# Mutating a minibinder against a Bacillus GIY-YIG nuclease family protein

The target, a GIY-YIG nuclease family protein from Bacillus, had this sequence: MFKIDKKRVFTVKWNELEKSKNKLNKVNGLYFYHVNGKLMYVGKAVDLWSRFGHGYLKEDSKVHKNIGLMELIAARPNMVEVIFVPMDKADLKEQETLWIQEHIPLFNESENPRYKTLALQKVIARTVNESNRLWTFAEMREHIHAKYKTKLSYNQIDVALANKQKDLSRYCGTSQEKQLLVPKKKQRKQKE

The starting minibinder had this sequence: MKTIYMTPDDAWRLENYIEKAEVVIELLESAYKDGASREEFTRLLGYLRRVISSMRDFIRKLEQ

Predicted structure:
Amino acid sequence: MFKIDKKRVFTVKWNELEKSKNKLNKVNGLYFYHVNGKLMYVGKAVDLWSRFGHGYLKEDSKVHKNIGLMELIAARPNMVEVIFVPMDKADLKEQETLWIQEHIPLFNESENPRYKTLALQKVIARTVNESNRLWTFAEMREHIHAKYKTKLSYNQIDVALANKQKDLSRYCGTSQEKQLLVPKKKQRKQKE
Amino acid sequence: MKTIYMTPDDAWRLENYIEKAEVVIELLESAYKDGASREEFTRLLGYLRRVISSMRDFIRKLEQ
Repeated sequence: MFKIDKKRVFTVKWNELEKSKNKLNKVNGLYFYHVNGKLMYVGKAVDLWSRFGHGYLKEDSKVHKNIGLMELIAARPNMVEVIFVPMDKADLKEQETLWIQEHIPLFNESENPRYKTLALQKVIARTVNESNRLWTFAEMREHIHAKYKTKLSYNQIDVALANKQKDLSRYCGTSQEKQLLVPKKKQRKQKE
Repeated sequence: MKTIYMTPDDAWRLENYIEKAEVVIELLESAYKDGASREEFTRLLGYLRRVISSMRDFIRKLEQ
């Protein structure tokens, strides 16, 4: 599921980012902001130098920036590192989503189970479909809570499983009566 | 008597404000150990005040 070429991964201190232009220019990739050793934000760019040299490093840039994250960086720039993961352009959106949903960073709002019930439902459905087995709501509830621990409450999980907007049913089979989650059936080739 | 009416999403949004404040406190501790400037402390304290203010405003919107 995750696509990482470990040979291409590199880390740059925030204060040294301008020195890394040659490594970032015209490179497709993900970037992982760490503050004080903790992952705070996952992003993607088709051109990492365009995102950083013309975006994050320019105070008056019109590139969208998380205000809270930028305030932390401005306050303690020597505590900030960015990990870069070059990868194919076609993989960027899916891989960004997978990393957000894996680590639930504090400053990512989109696709983040901390903020979005639908994002949590996508995690639940992906778990069901990839395992290719039936799950009870009780099993999934404990699995998700163990995955995210104190960062996601049982109540948030219960709301996602209640499926009141029927969004979860778009991604896997559900039975509210039996409290079961069912893998999405693969399309079968017609037998002759 | 004030009543706070919270959805599940409201509760975890409050927890996220708390986590942001905890991050800033950790940075204040690091700044103290590093001998950071008065300006650096002022920025961190300013951010902490804004997080707390946002949390208070969020709670007040939930009051009926």

No experiment stands behind the structures or binding outcomes described here; all are computed predictions.

Mutant 1. The thing to know about W to S at position 12 is that it strengthened the predicted interaction with the target. In the binder's first helix, tryptophan had rested against target R114, Y115 and Q156. Serine still touched R114 and Y115, while binder P8 reached target Q156 and binder R13 formed a salt bridge with target E109. Removing the bulky ring may have let this end of the helix settle more comfortably. The mutant became the running best.

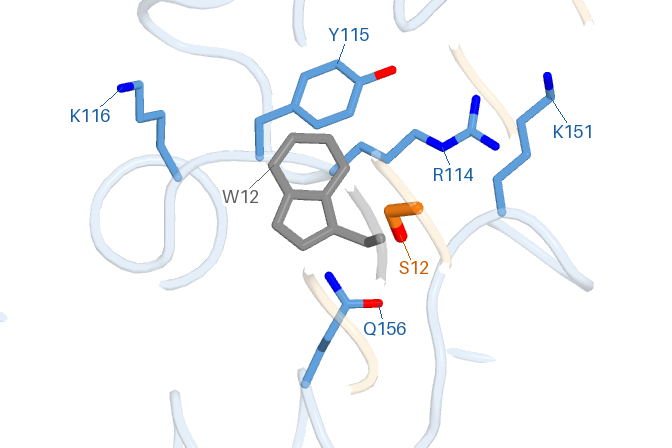
W to S at position 12 near target R114, Y115 and Q156, with the old side chain gray, the new one orange and target residues blue. Here and below, any dashes link polar atoms that lie close in one sampled model; only those that persist from model to model count as bonds in the text.

Mutant 2. A to L at position 31 on the binder sent predicted binding down against the running best. Both side chains lay against target R76 late in the first helix, but with leucine, binder S30 lost its hydrogen bond to R76, and contacts with target A74 and N155 also went. The larger group probably nudged the binder out of position. Alanine stayed.

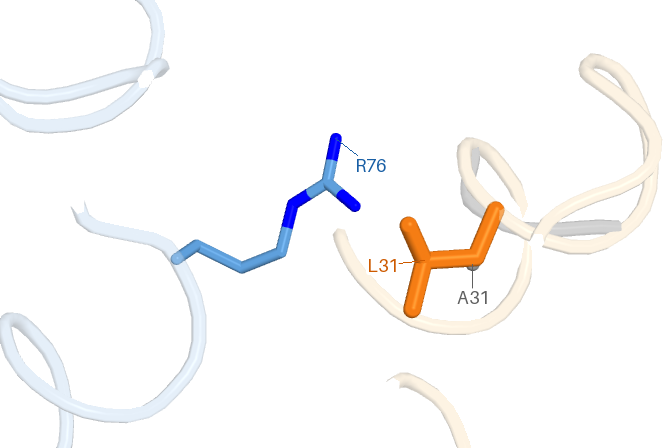
A to L at position 31 beside target R76, with the old binder laid onto the new pose.

Mutant 3. Next came L to A at position 62, which left predicted binding unaffected. Neither residue, near the end of the binder's second helix, made lasting contact with the target, so there was little at the interface to gain or lose. The mutation was not kept.

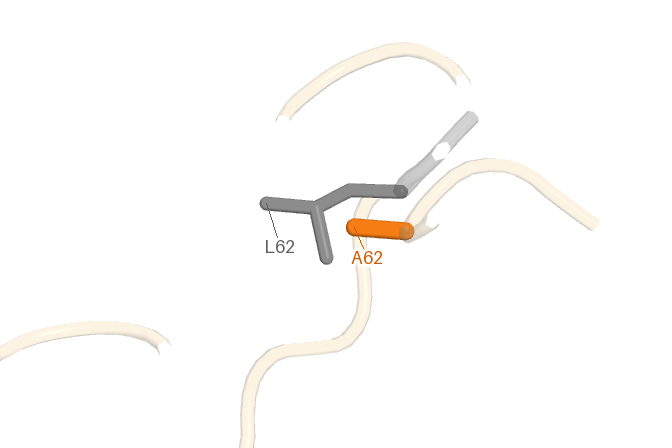
L to A at position 62, with no target residue near enough to be drawn.

Mutant 4. R to H at position 50 gave no real change in predicted binding. Arginine had reached from the binder's second helix to form a salt bridge with target E71, whereas histidine, shorter and mostly uncharged, found no stable partner. That bridge was apparently worth little, as is common when water competes for the charges. Arginine remained.

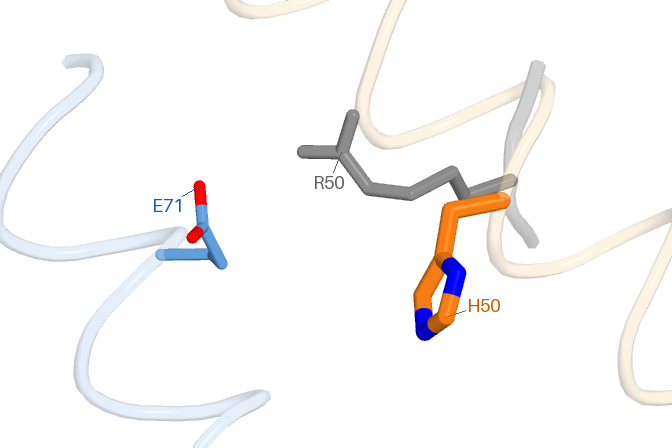
R to H at position 50, shown with target E71.

Mutant 5. The binder bearing N to W at position 16 was predicted to underperform the running best. In the first helix, asparagine had hydrogen-bonded to target Y115 and the backbone of target L106. Tryptophan gave up those bonds to lean on target L106 and F107, and binder S12 lost touch with target R114. Hydrophobic contact seemed a poor substitute for well-placed polar bonds, and the mutation was dropped.

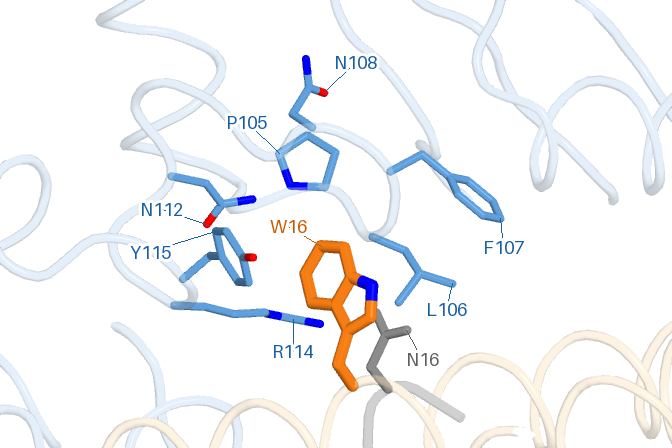
N to W at position 16 among target L106, F107, R114 and Y115.

Mutant 6. The thing to know about N to H at position 16 is that it weakened the modelled interaction. Histidine kept a hydrogen bond to target Y115 and touched target L106 and F107, but like tryptophan it missed the L106 backbone. Polarity alone was apparently not enough, since a hydrogen bond also needs the right reach and angle. Asparagine stayed.

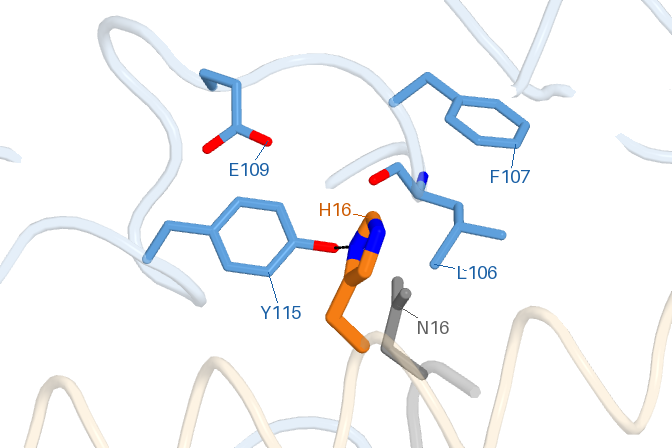
N to H at position 16 beside target L106, F107 and Y115.

Mutant 7. E to F at position 19 on the binder sent predicted binding sharply down from the running best. Glutamate, in the middle of the first helix, had lain against target L106 while forming salt bridges with target R114 and K151. Phenylalanine kept only the L106 contact, and binder S12 came away from target R114 and Y115. Leaving this positive patch without a countercharge was the likely cost. The mutation was discarded.

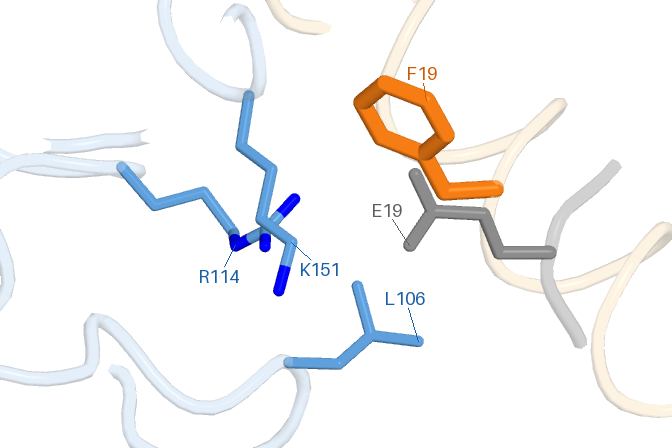
E to F at position 19 with target L106, R114 and K151.

Mutant 8. The next mutation was S to Q at position 30, and computed binding was essentially unaffected by it. Serine, in the binder's first helix, had hydrogen-bonded to target R76, while the longer glutamine rested on target M79 instead. Either the exchange was even or neither contact mattered much. Serine was retained.

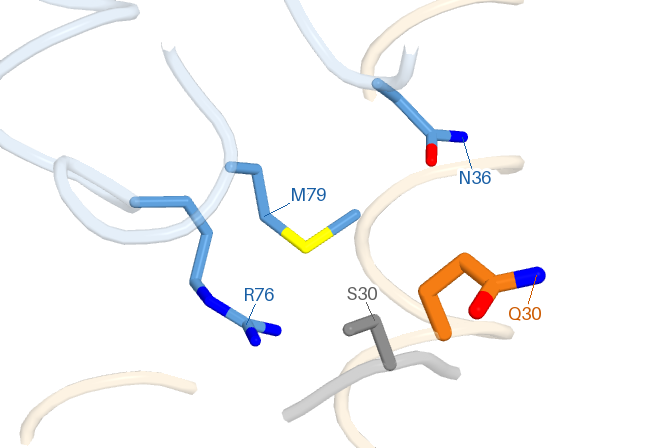
S to Q at position 30 near target N36, R76 and M79.

Mutant 9. K to M at position 20 brought no appreciable change in predicted binding. From the binder's first helix, lysine had lain across target L106 and F107, presumably using its hydrocarbon stem. Methionine touched only F107, while binder N16 gained contacts and binder S12 and R13 lost some. A long nonpolar stretch seemed sufficient, with or without a charged tip. Lysine stayed.

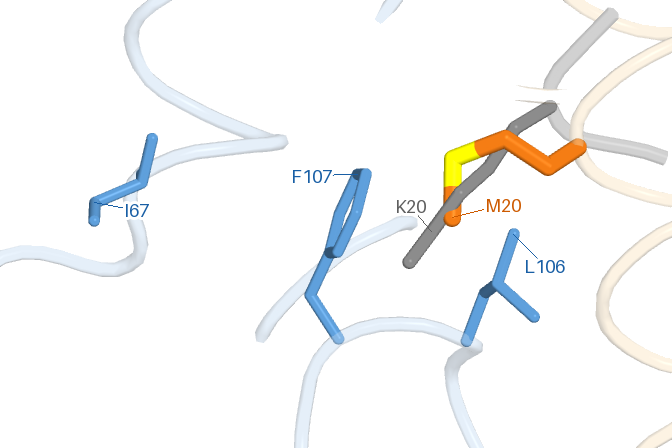
K to M at position 20 beside target L106 and F107.

Mutant 10. The binder bearing E to S at position 40 was predicted to outperform the running best. Glutamate, in the second helix, had formed a salt bridge with target R76. Serine instead hydrogen-bonded to the backbone of target A75, and binder R43 exchanged a backbone hydrogen bond to target A74 for side-chain packing against it. A shorter side chain may have fitted this spot more easily, enough to outweigh the lost charge pair. This became the running best, with serines at positions 12 and 40.

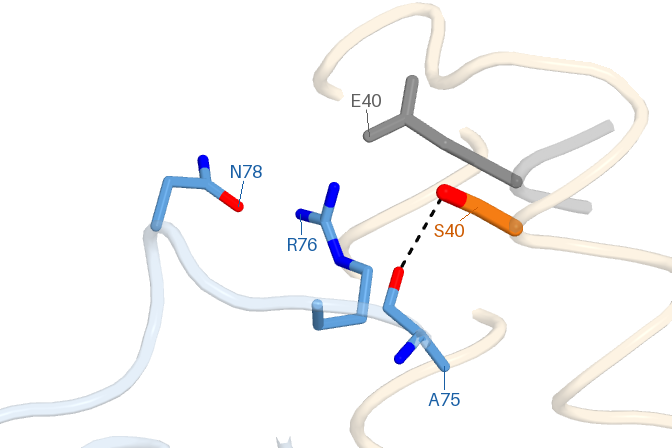
E to S at position 40 next to target A75 and R76.

Mutant 11. The thing to know about A to D at position 36 is that it left the predicted interaction about where it was. In the loop between the binder's helices, alanine had only grazed target R76, and aspartate formed a salt bridge with it. The new pair may have merely repaid the cost of taking water away from the charges. It was not carried forward.

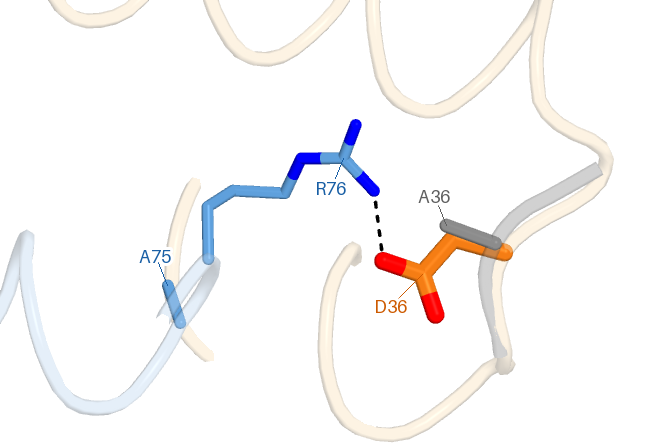
A to D at position 36 near target A75 and R76.

Mutant 12. E to Q at position 26 on the binder left predicted binding flat against the running best. Glutamate in the first helix had paired with target K38, whereas neutral glutamine held no lasting contact. As at binder position 50, the salt bridge appeared dispensable. The running best kept its glutamate.

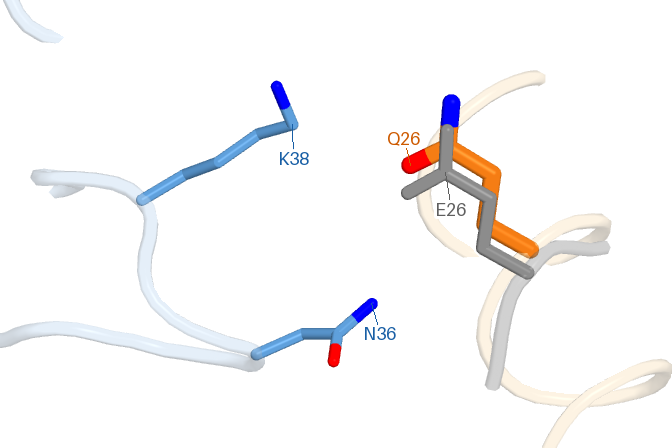
E to Q at position 26 with target N36 and K38.

Mutant 13. Here S to W at position 12 was examined, restoring the original residue, and predicted binding was diminished by it. In the running best, serine had touched target Y115 and hydrogen-bonded to target Q156. Tryptophan spread over target R114, Y115 and Q156, but that hydrogen bond went, as did binder P8's contact with Q156. This agreed with mutant 1 in suggesting that the ring was too bulky for the site. Serine stayed.

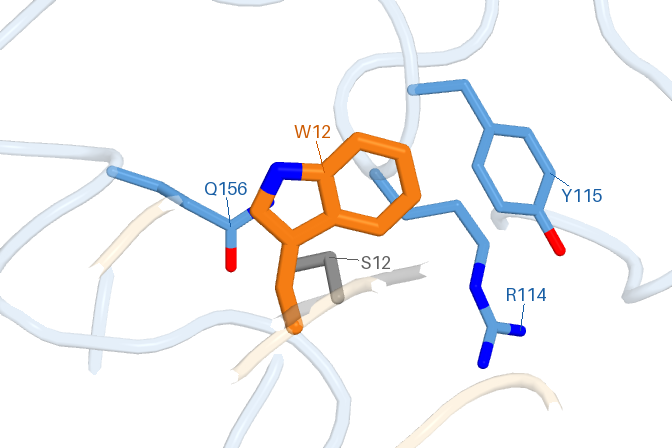
S to W at position 12 against target R114, Y115 and Q156.

Mutant 14. P to Q at position 8 made a better binder, by prediction. Early in the binder's first helix, proline had rested on target N155 and Q156. Glutamine hydrogen-bonded to N155 and lay against Q156 and target V159. Next door, binder D9 now touched target K116 and hydrogen-bonded to the side chain and backbone of target T117. These gains plausibly outweighed the loss of binder E19's salt bridge to target K151 and binder S30's bond to target R76. The mutation joined the two serines in the running best.

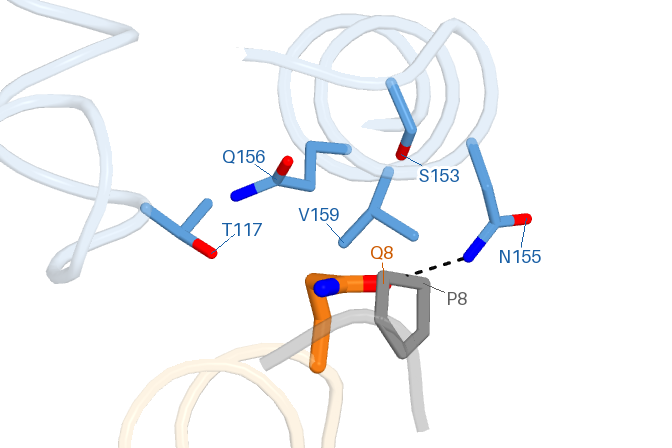
P to Q at position 8 among target T117, N155, Q156 and V159.

Mutant 15. The binder bearing E to Y at position 19 was predicted to fall far short of the running best. Glutamate had held a salt bridge with target R114 and a hydrogen bond to target Y115. Tyrosine only rested on target L106, and binder Q8 lost its bond to target N155. A hydroxyl on the ring apparently could not stand in for the negative charge, and glutamate stayed.

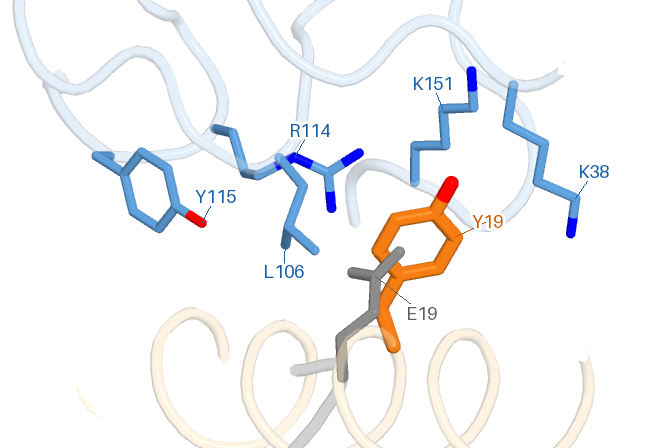
E to Y at position 19 with target L106, R114 and Y115.

Mutant 16. The thing to know about N to L at position 16 is that it weakened the computed interaction. Leucine, close to asparagine in size, touched target L106 and Y115 but could hydrogen-bond to neither. Binder D9 and E19 also lost contacts. Every replacement tried here had given up the bond to the L106 backbone, making that the likeliest shared cause. Asparagine was kept.

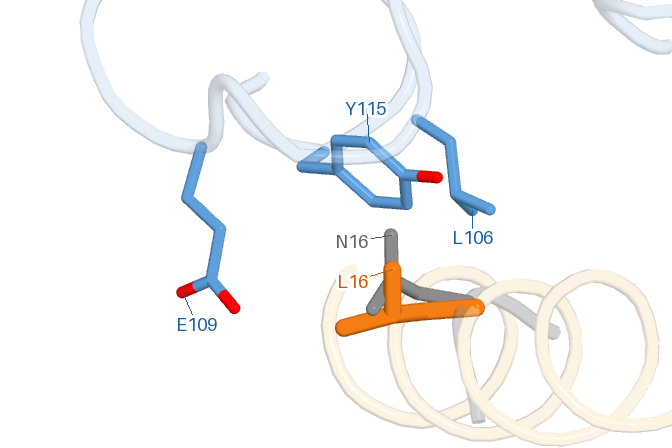
N to L at position 16 beside target L106 and Y115.

Mutant 17. E to Q at position 19 on the binder sent predicted binding far below the running best. Glutamine has nearly glutamate's shape and still touched target L106, but the salt bridge with target R114 became a neutral hydrogen bond and the bond to target Y115 vanished. Binder D9 also let go of target K116 and T117. With size held almost constant, this pointed to the charge itself as the requirement. The mutation was dropped.

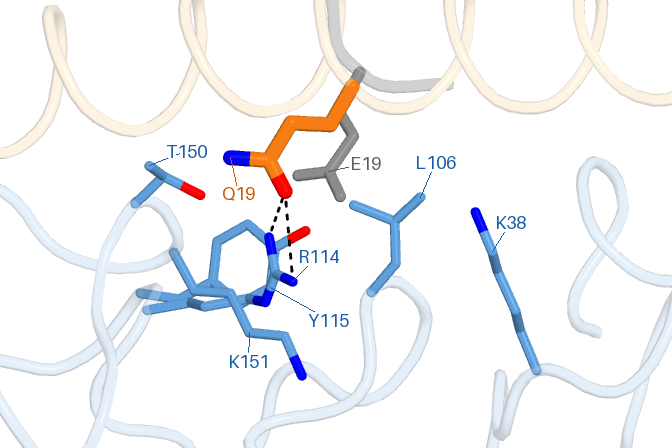
E to Q at position 19 with target L106, R114 and Y115.

Mutant 18. Here S to A at position 40 was examined, and predicted binding was about the same. Alanine lost serine's hydrogen bond to the backbone of target A75 and only brushed target A75 and R76. The gain in mutant 10 therefore probably came from removing glutamate's bulk or charge, rather than from the serine hydroxyl. Serine remained.

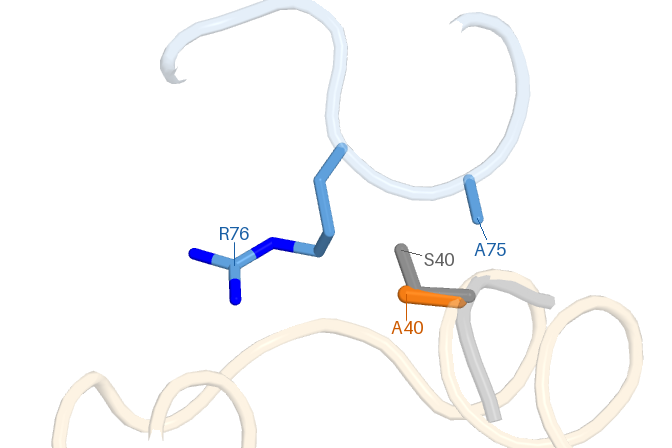
S to A at position 40 next to target A75 and R76.

The best design overall was mutant 14, which carried P to Q at position 8, W to S at position 12 and E to S at position 40. It was predicted to bind far better than the start, with a confidently modelled interface. Its sequence was: MKTIYMTQDDASRLENYIEKAEVVIELLESAYKDGASRESFTRLLGYLRRVISSMRDFIRKLEQ

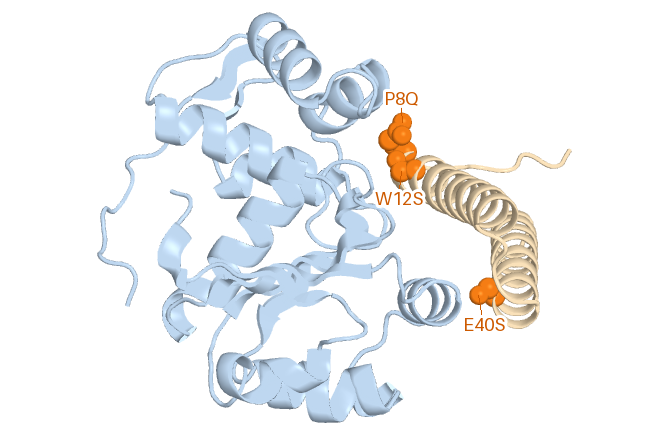
The whole final complex, with the target pale blue, the binder pale orange and the side chains that differ from the start as orange spheres.

What the predictions favored against this target was, above all, precise polar chemistry along the binder's first helix. Position 19 needed a negative charge facing target R114, and position 16 did best with asparagine bonded to target Y115 and the L106 backbone. A small serine suited position 12, and glutamine at position 8 engaged target N155, with binder D9 reaching target T117. Near target A75 and R76, small side chains were preferred at binder positions 31 and 40. Binder V23, L27, L44 and Y47 supplied hydrophobic packing around target V35, M40, L72, A75 and M79, though none was tested by mutation.

The predictions argued against bulk at binder positions 12 and 31, glutamate at 40, trading away the backbone hydrogen bond at 16, and, most strongly, removing the charge at 19. Salt bridges from positions 26, 36 and 50 made little predicted difference, so each charge pair had to be judged by where it sat.